Designing a minibinder against a Penicillium salamii thioesterase domain-containing protein

The target, a thioesterase domain-containing protein from Penicillium salamii, has this sequence: MVMHLGSDVCSHPGVVHGGLLATLLDESFAWCCFPRFPKRVGVTANLSVDYRAPALADSYFLLNAEIVKLEGRKAWLEGRIETLEAGGADSTLIAEAHALFVEPKQADGLGGVYLT

The starting binder, 84 residues long, has this one: LHLLKLKGGIYMIALPPDDDLSDKDKKKYSNYMAYHYMNLLKKSNLSPKDKKTMKKMFELYVIILKKKGYSTEKYKKIIKYLSQ

Here is the predicted structure of the unmutated complex.
Amino acid sequence: MVMHLGSDVCSHPGVVHGGLLATLLDESFAWCCFPRFPKRVGVTANLSVDYRAPALADSYFLLNAEIVKLEGRKAWLEGRIETLEAGGADSTLIAEAHALFVEPKQADGLGGVYLT
Amino acid sequence: LHLLKLKGGIYMIALPPDDDLSDKDKKKYSNYMAYHYMNLLKKSNLSPKDKKTMKKMFELYVIILKKKGYSTEKYKKIIKYLSQ
């Protein structure tokens, strides 16, 4: 996912909120794994984010997410956010994440809350 | 699907999946998505500032598409539209 994050989403002047980075990772993981579940829905069971560098406002970023294991009703994901620069061999790692998503066994209302 | 998001100080363009698609299927995917993105951009009523931001985002996106072996021909029209 190619992203631009503006000054309106900062926790400190010029620095993007870490909670937003986690939310973007969580949403990107859902987009990766929901289609792989029979019911097309899942919930986050675990999200772990390591912040490696500050994300500066008014900058461009690349978010990569992938499924690393899919077993039954469980999907394990890995993701990262990096700086993105034109002609750029030099990116900076902003965040790394791991997640576990689970398809609910029963049809509860939580899986249907997302408009997906 | 949130393939393109243009609100709240957040601008996003979804990458194609890392699938082992043929060159023909990659071209079909690229052309379909470019058509979809153009329609969304026209509906979004972008400010001149937002057009400038989106233009740079699509320029960066095209670089990534080329590295992944996706066709970028139809994205030239998007960049031209955002340059107006």

All structures and binding effects described here are computed, and none has been measured. Target residues are always labelled as such, and all others belong to the binder.

The site centers on the target's N-terminal strand. The binder's second strand pairs with it, and Ile13, Tyr11 and the adjoining Gly9 form backbone hydrogen bonds with target Val2, His4 and Gly6, respectively. The binder's second helix lies across the same target strand and reaches target Tyr60 and the target loop from Leu84 to Ala86. Each candidate is made from, and compared with, the best design so far, called the template.

The first candidate carries Tyr61Asp and Ile63Val, which together are predicted to impair binding. In the template's second helix, Tyr61 rests against target Val2 and Ile63 against target Ala86. The candidate cannot be placed reliably on the target, so its contacts are unknown, but a carboxylate is probably a poor partner for a valine. The starting design remains the template.

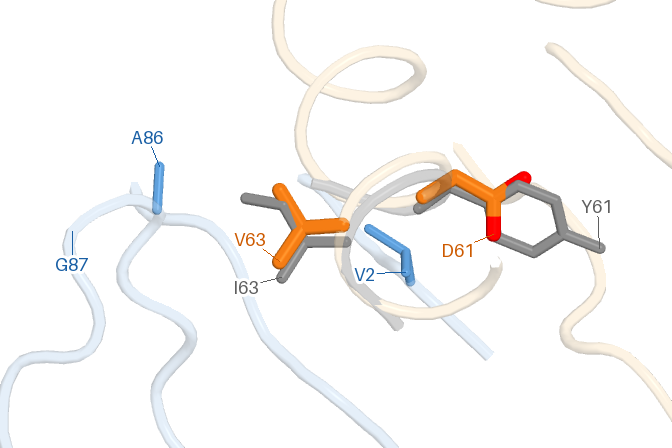
Tyr61Asp and Ile63Val, with old side chains in gray, new ones in orange, and target Val2, Ala86 and Gly87 in blue. The close-ups each come from a single predicted structure, whose polar contacts are dashed; some don't hold up in repeat predictions, and the text doesn't count them.

Combining Leu15Trp, Thr53Tyr and Tyr61Val is expected to reduce affinity. Leu15, in the loop after the pairing strand, originally touches target Met1 and Leu62, while Thr53 meets target His4 and Tyr61 meets target Val2. No dependable binding mode emerges. Two larger side chains may crowd the interface while the smaller one leaves a gap.

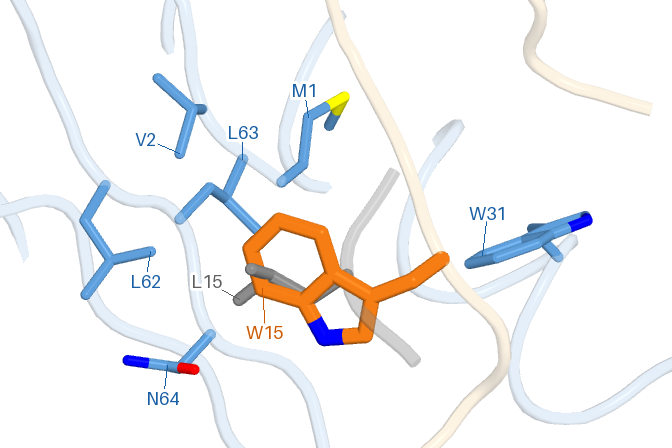
Leu15Trp among target residues including Met1, Trp31 and Leu62.

Tyr11Phe with Thr53Ile is predicted to improve binding. Phe11 keeps the backbone bond to target His4, though it loses the tyrosine's packing against that residue. Ile53 retains the helix's contact with target His4 and also reaches target Tyr60. Exchanging a small polar side chain for a larger hydrocarbon plausibly suits these two rings, although neither mutation is tested alone. Both enter the template.

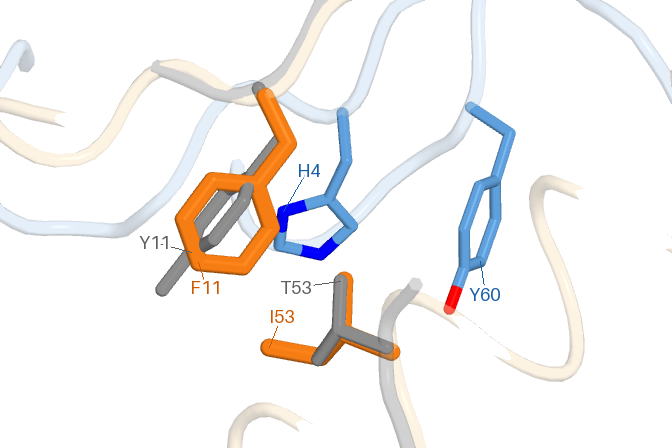
Tyr11Phe and Thr53Ile beside target His4 and Tyr60.

A candidate with Gly9Tyr, Ile13Lys and Lys52Asn is expected to reduce affinity sharply. Gly9 and Ile13 hold the two ends of the strand pairing, at target Gly6 and Val2, whereas Lys52 in the second helix only grazes target Tyr60. The new complex is too uncertain to inspect. Bulk at one end of the pairing and charge at the other could each disturb it.

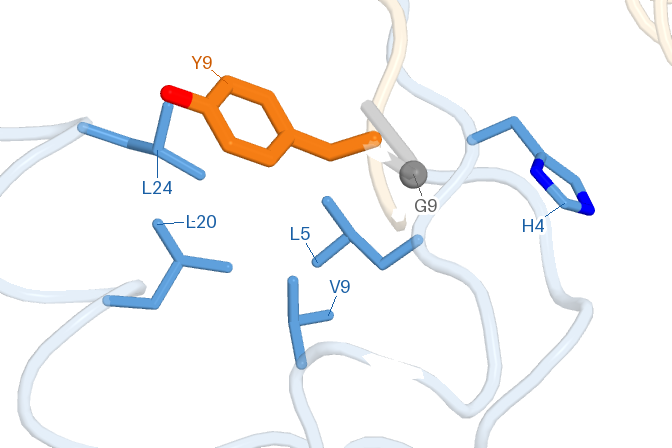
Gly9Tyr with target His4, Leu5, Val9, Leu20 and Leu24.

Together, Ile13Arg, Leu15Phe and Leu60Arg are predicted to impair binding severely. In the template, Ile13 pairs with target Val2, Leu15 contacts target Met1 and Leu62, and Leu60 nestles against target Tyr60, Leu84, Glu85 and Ala86. There is again no trustworthy placement. Two arginines in largely nonpolar surroundings are the likely problem, because burying a charge costs it favorable interactions with water.

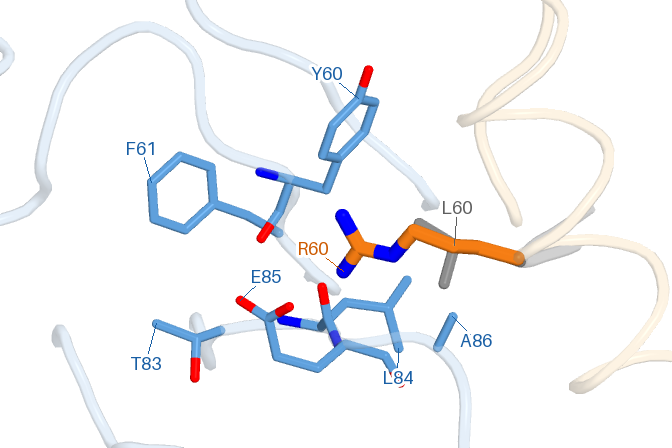
Leu60Arg, overlaid on the template's pose, near target Tyr60, Leu84, Glu85 and Ala86.

Gly8Lys paired with Leu15Phe is expected to enhance affinity. Gly8, in the loop before the pairing strand, only brushes target Val9, but Lys8 lies against target Asp8, where its positive charge may help. Phe15 keeps target Met1 and trades target Leu62 for target Val2, while Ile64 picks up target Leu62. Phenylalanine thus looks acceptable here, which points further to the arginines in the previous candidate. Both mutations are carried forward.

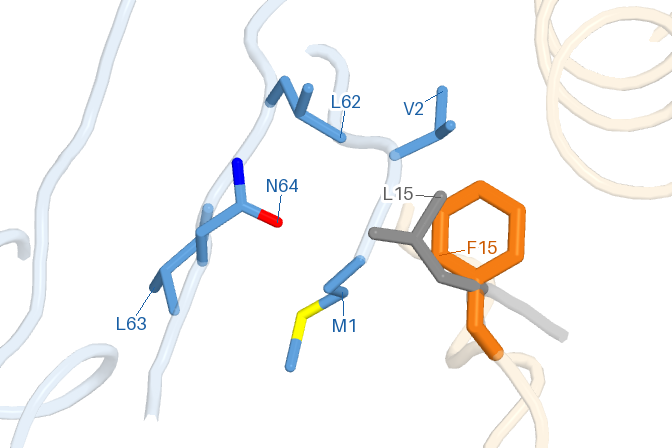
Leu15Phe near target residues including Met1, Val2 and Leu62.

Introducing Gly9Ala and Pro17Val is predicted to impair binding greatly. Ala9 preserves the backbone bond to target Gly6 and adds contact with target Asp8. In the loop after the strand, Pro17 sits against target Trp31, whereas Val17 only skims target Trp31 and Cys32. Met12 also loses target Met3. Glycine permits unusual backbone angles and proline restricts them, so either replacement may reshape a loop flanking the strand.

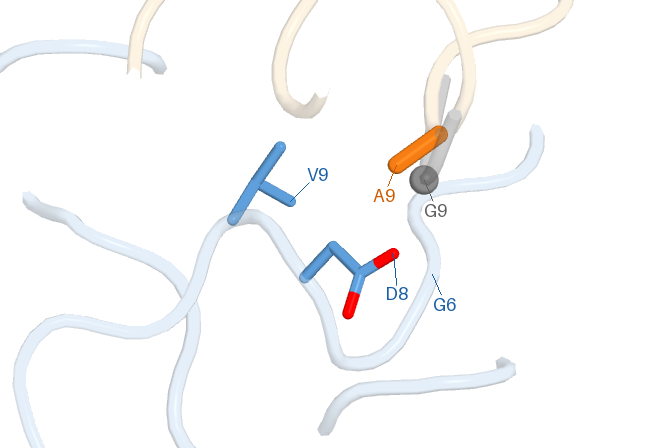
Gly9Ala beside target Gly6, Asp8 and Val9.

The combination of His2Arg, Phe11Asn and Pro17Met is expected to reduce affinity. Near the N terminus, His2 has no stable partner in this template, and Arg2 scarcely reaches target Trp31. Asn11 keeps the backbone bond to target His4, and Met17 contacts target Cys32 as well as target Trp31. The contacts do not explain the loss, though asparagine's low preference for strands may contribute.

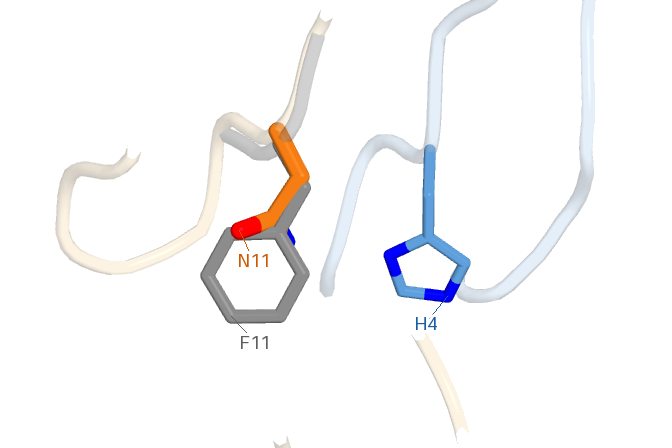
Phe11Asn opposite target His4.

Gly9Met together with the reversion Phe11Tyr is predicted to impair binding strongly. Both backbone bonds, to target Gly6 and His4, survive, and Met9 adds contact with target Asp8. Since the starting design accommodates Tyr11, suspicion falls mainly on the loss of glycine. An added contact may be worth little if the loop must strain to make it.

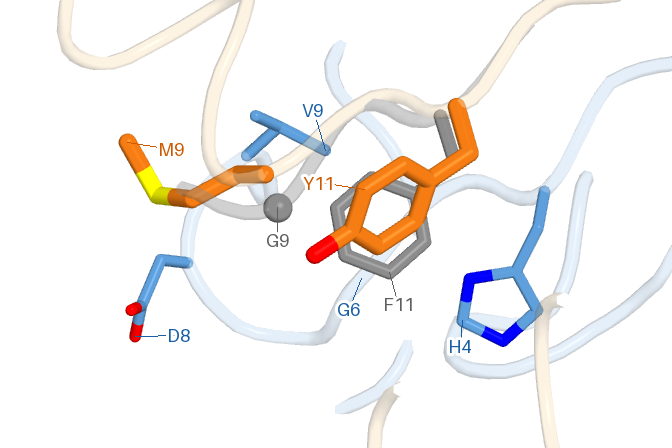
Gly9Met and Phe11Tyr with target His4, Gly6, Asp8 and Val9.

Two mutations in the first helix, Tyr29Glu and Tyr37Phe, are expected to enhance affinity. Neither position makes a lasting contact with the target before or after, so the interface offers no direct explanation. An effect on the binder's own fold or overall charge is possible. This candidate becomes the template.

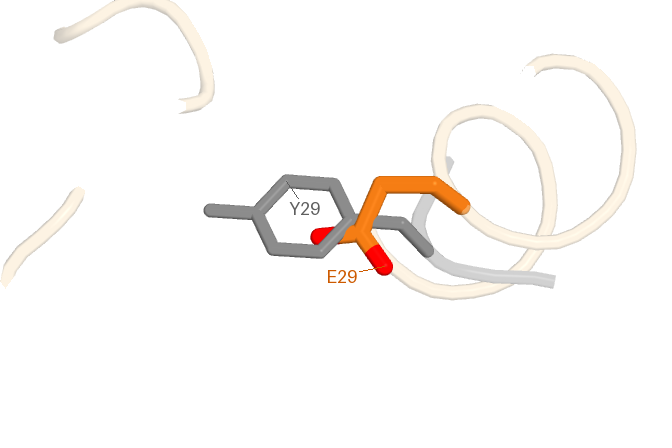
Tyr29Glu, with no target residue near enough to draw.

Phe11Thr and Tyr61Phe are jointly predicted to impair binding by a wide margin. Thr11 still bonds to the backbone of target His4, and Phe61 still lies against target Val2, leaving the result unexplained by contacts. The ring at position 11 or the hydroxyl at position 61 may help hold the binder's strand and helix in place.

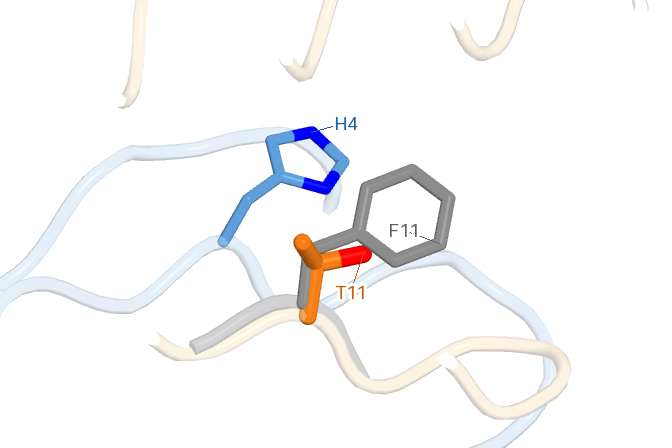
Phe11Thr next to target His4.

Changing two loop neighbors, with Lys8Tyr and Gly9Ile, is expected to reduce affinity steeply. Tyr8 gives up the lysine's contact with target Asp8. Ile9 touches target Asp8 and Val9 but loses the backbone bond to target Gly6, and Met12 parts from target Leu24. Every candidate replacing Gly9 has fared much worse, which suggests that the loop needs glycine, although other mutations always accompany the change.

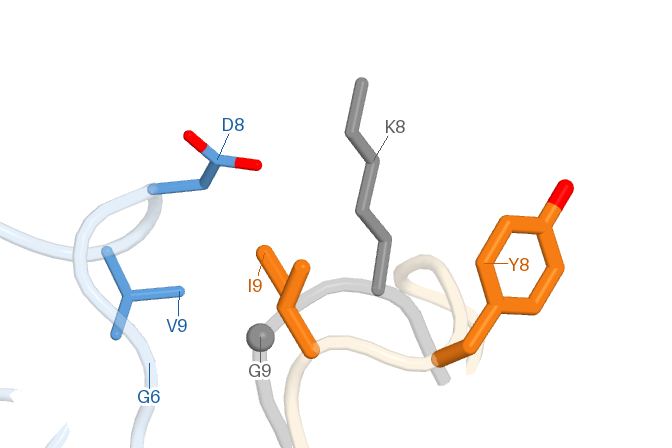
Gly9Ile and Lys8Tyr near target Gly6, Asp8 and Val9.

With Met12Leu, Ile13Leu and Lys56Glu, predicted binding is essentially unchanged. Leu12 covers target Met1, Met3 and Leu24 as methionine does, Leu13 keeps the backbone bond to target Val2, and Glu56 stays against target Tyr60 despite the reversed charge. Ala14 gains target Met1, while Ile10 loses target Leu5 and Ile64 loses target Leu84. The strand seems to tolerate these conservative hydrophobic exchanges, but the template stays as it is.

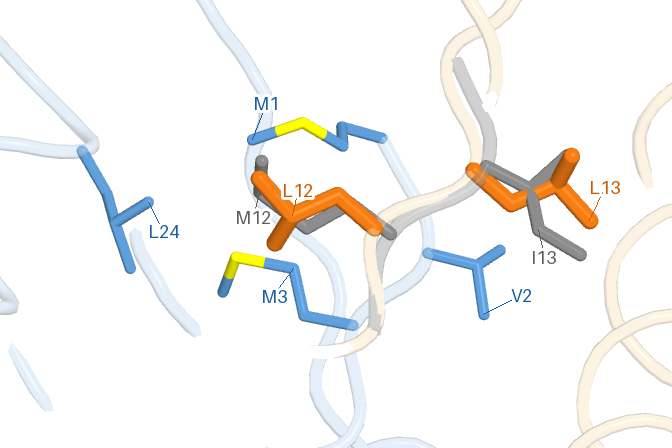
Met12Leu and Ile13Leu with target Met1, Val2, Met3 and Leu24.

Lys56Met plus Leu60Val is predicted to impair binding. Met56 maintains contact with target Tyr60, but Val60 reaches only target Leu84, letting go of target Tyr60, Glu85 and Ala86. Ile64 also loses target Leu84. Gains elsewhere do not compensate, among them a salt bridge from Lys5 to target Glu27 and a hydrogen bond from the Phe15 backbone to target Trp31. Valine is probably too short to span its patch.

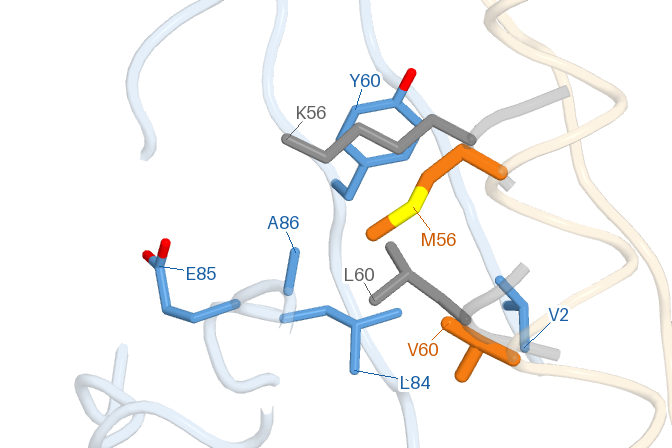
Leu60Val and Lys56Met facing target Val2, Tyr60, Leu84, Glu85 and Ala86.

A candidate bearing Phe11Thr and Met57Leu is expected to reduce affinity. Thr11 keeps the bond to target His4, and Leu57 in the second helix meets target Val2, Met3, His4 and Tyr60, just as methionine does. Ile53 slips off target Tyr60, while the Lys5 salt bridge appears again. The cause is unclear, but all candidates lacking an aromatic residue at position 11 have fallen behind their templates.

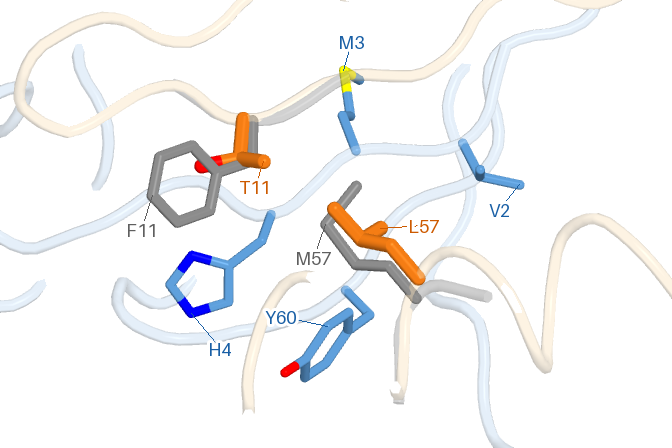
Met57Leu and Phe11Thr with target Val2, Met3, His4 and Tyr60.

Leu60Arg and Ile64Arg, a helical turn apart, are predicted to impair binding drastically. The template's Leu60 spans target Tyr60 and the target loop around Leu84, and Ile64 covers target Leu62 and Leu84. The candidate has no well-defined position on the target. As with the earlier Leu60Arg candidate, this hydrophobic face appears to resist charge, even with target Glu85 nearby.

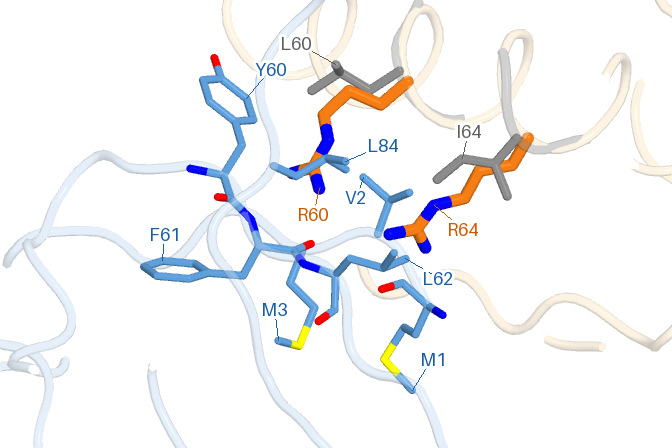
Leu60Arg and Ile64Arg, overlaid on the template's pose, near target Tyr60, Leu62 and Leu84.

Pairing Ile13Thr with Lys56Glu is expected to reduce affinity greatly. Thr13 retains the backbone bond to target Val2, and Glu56 adds a hydrogen bond to its contact with target Tyr60. The Lys5 salt bridge forms, but Ile53 loses target Tyr60. Because Lys56Glu also occurs in the neutral candidate with Leu13, threonine is the likelier cause, suggesting that position 13 needs a hydrophobic side chain as well as its backbone bond.

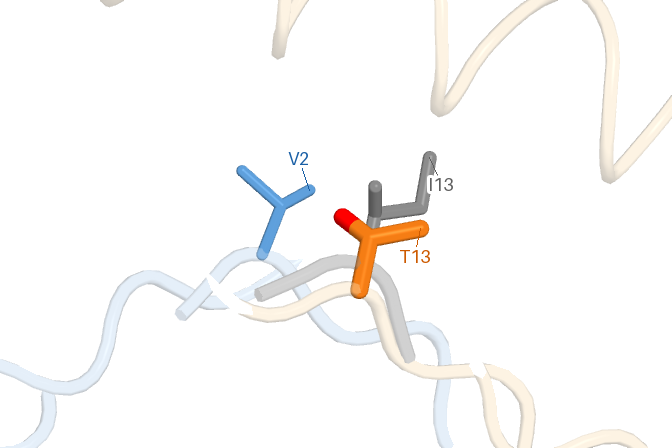
Ile13Thr opposite target Val2.

Ile10Val combined with Phe15Tyr is predicted to impair binding. On the pairing strand, Ile10 reaches target Leu5, Val9 and Leu20, whereas the shorter Val10 keeps only target Leu5. Tyr15 holds target Met1, exchanges target Val2 for target Leu62, and hydrogen-bonds to target Asn64. The Lys5 salt bridge appears, and Ile64 loses target Leu84. The lost hydrophobic packing may outweigh the new polar contacts.

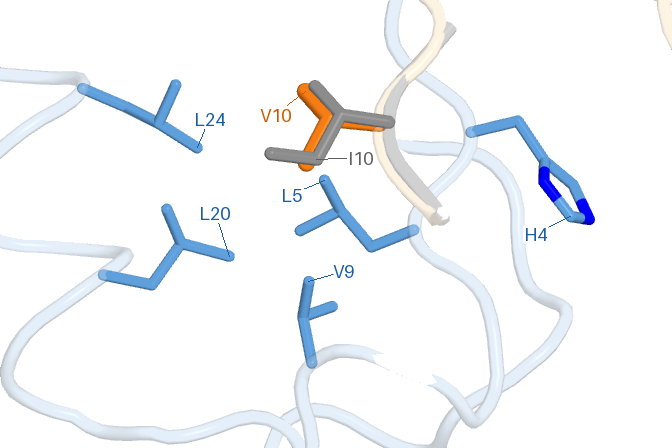
Ile10Val among target His4, Leu5, Val9, Leu20 and Leu24.

Ala14Pro, Leu40Glu and Leu60Phe together are expected to enhance affinity. Just past the strand, Ala14 hardly meets target Met1, while Pro14 settles against target Met1 and Trp31 and may stiffen the loop. Phe60 keeps all of the leucine's partners, perhaps filling the space beside target Tyr60 more fully. Position 40, in the first helix, has no persistent target contact either way. Phe15 gains target Leu62 and a backbone hydrogen bond to target Trp31, and Ile64 loses target Leu84. Lys5 bridges to target Glu27, but it does so in several losing candidates too. All three mutations are kept, and none can be credited alone.

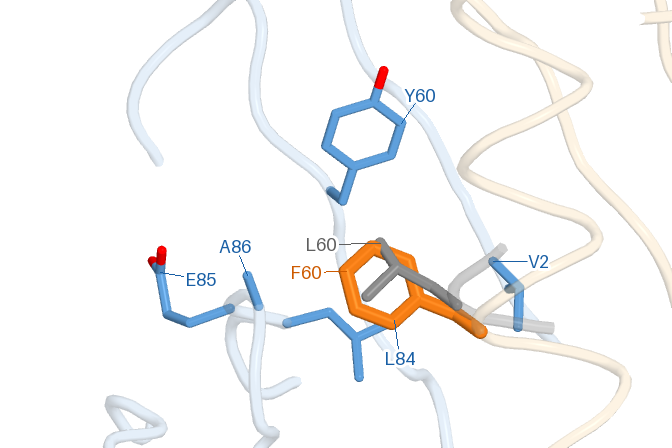
Leu60Phe beside target Val2, Tyr60, Leu84, Glu85 and Ala86.

This last candidate is the best overall and is predicted to bind far better than the starting design. It carries Gly8Lys, Tyr11Phe, Ala14Pro, Leu15Phe, Tyr29Glu, Tyr37Phe, Leu40Glu, Thr53Ile and Leu60Phe.

Its sequence is: LHLLKLKKGIFMIPFPPDDDLSDKDKKKESNYMAYHFMNELKKSNLSPKDKKIMKKMFEFYVIILKKKGYSTEKYKKIIKYLSQ

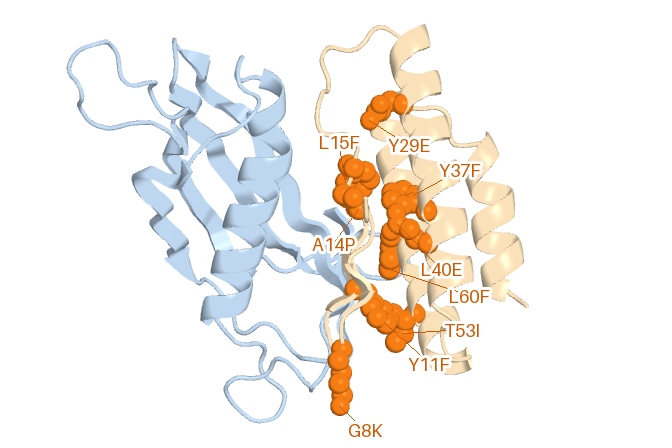
The whole final complex, with the target in pale blue, the binder in pale orange, and side chains that differ from the start as orange spheres.

Against this target, the predictions favor a binder strand that pairs with target Val2, His4 and Gly6. They favor glycine at position 9, isoleucine at 10 to reach target Leu5, Val9 and Leu20, an aromatic ring at 11, and hydrophobic side chains at 12 and 13. Around the strand, the preferred design places lysine at 8 beside target Asp8, prolines at 14 and 17 against target Trp31, and phenylalanine at 15 over target Met1, Val2 and Leu62.

On the second helix, the predictions favor a broad, mostly nonpolar face of Ile53, Met57, Phe60, Tyr61 and Ile64, covering the target strand and target Tyr60, Leu62 and Leu84. They disfavor candidates that replace Gly9, put polar or charged residues at 13, introduce charge at 60, 61 or 64, or shorten the side chains at 10 and 60. Since the mutations always come in groups, each of these preferences remains an inference.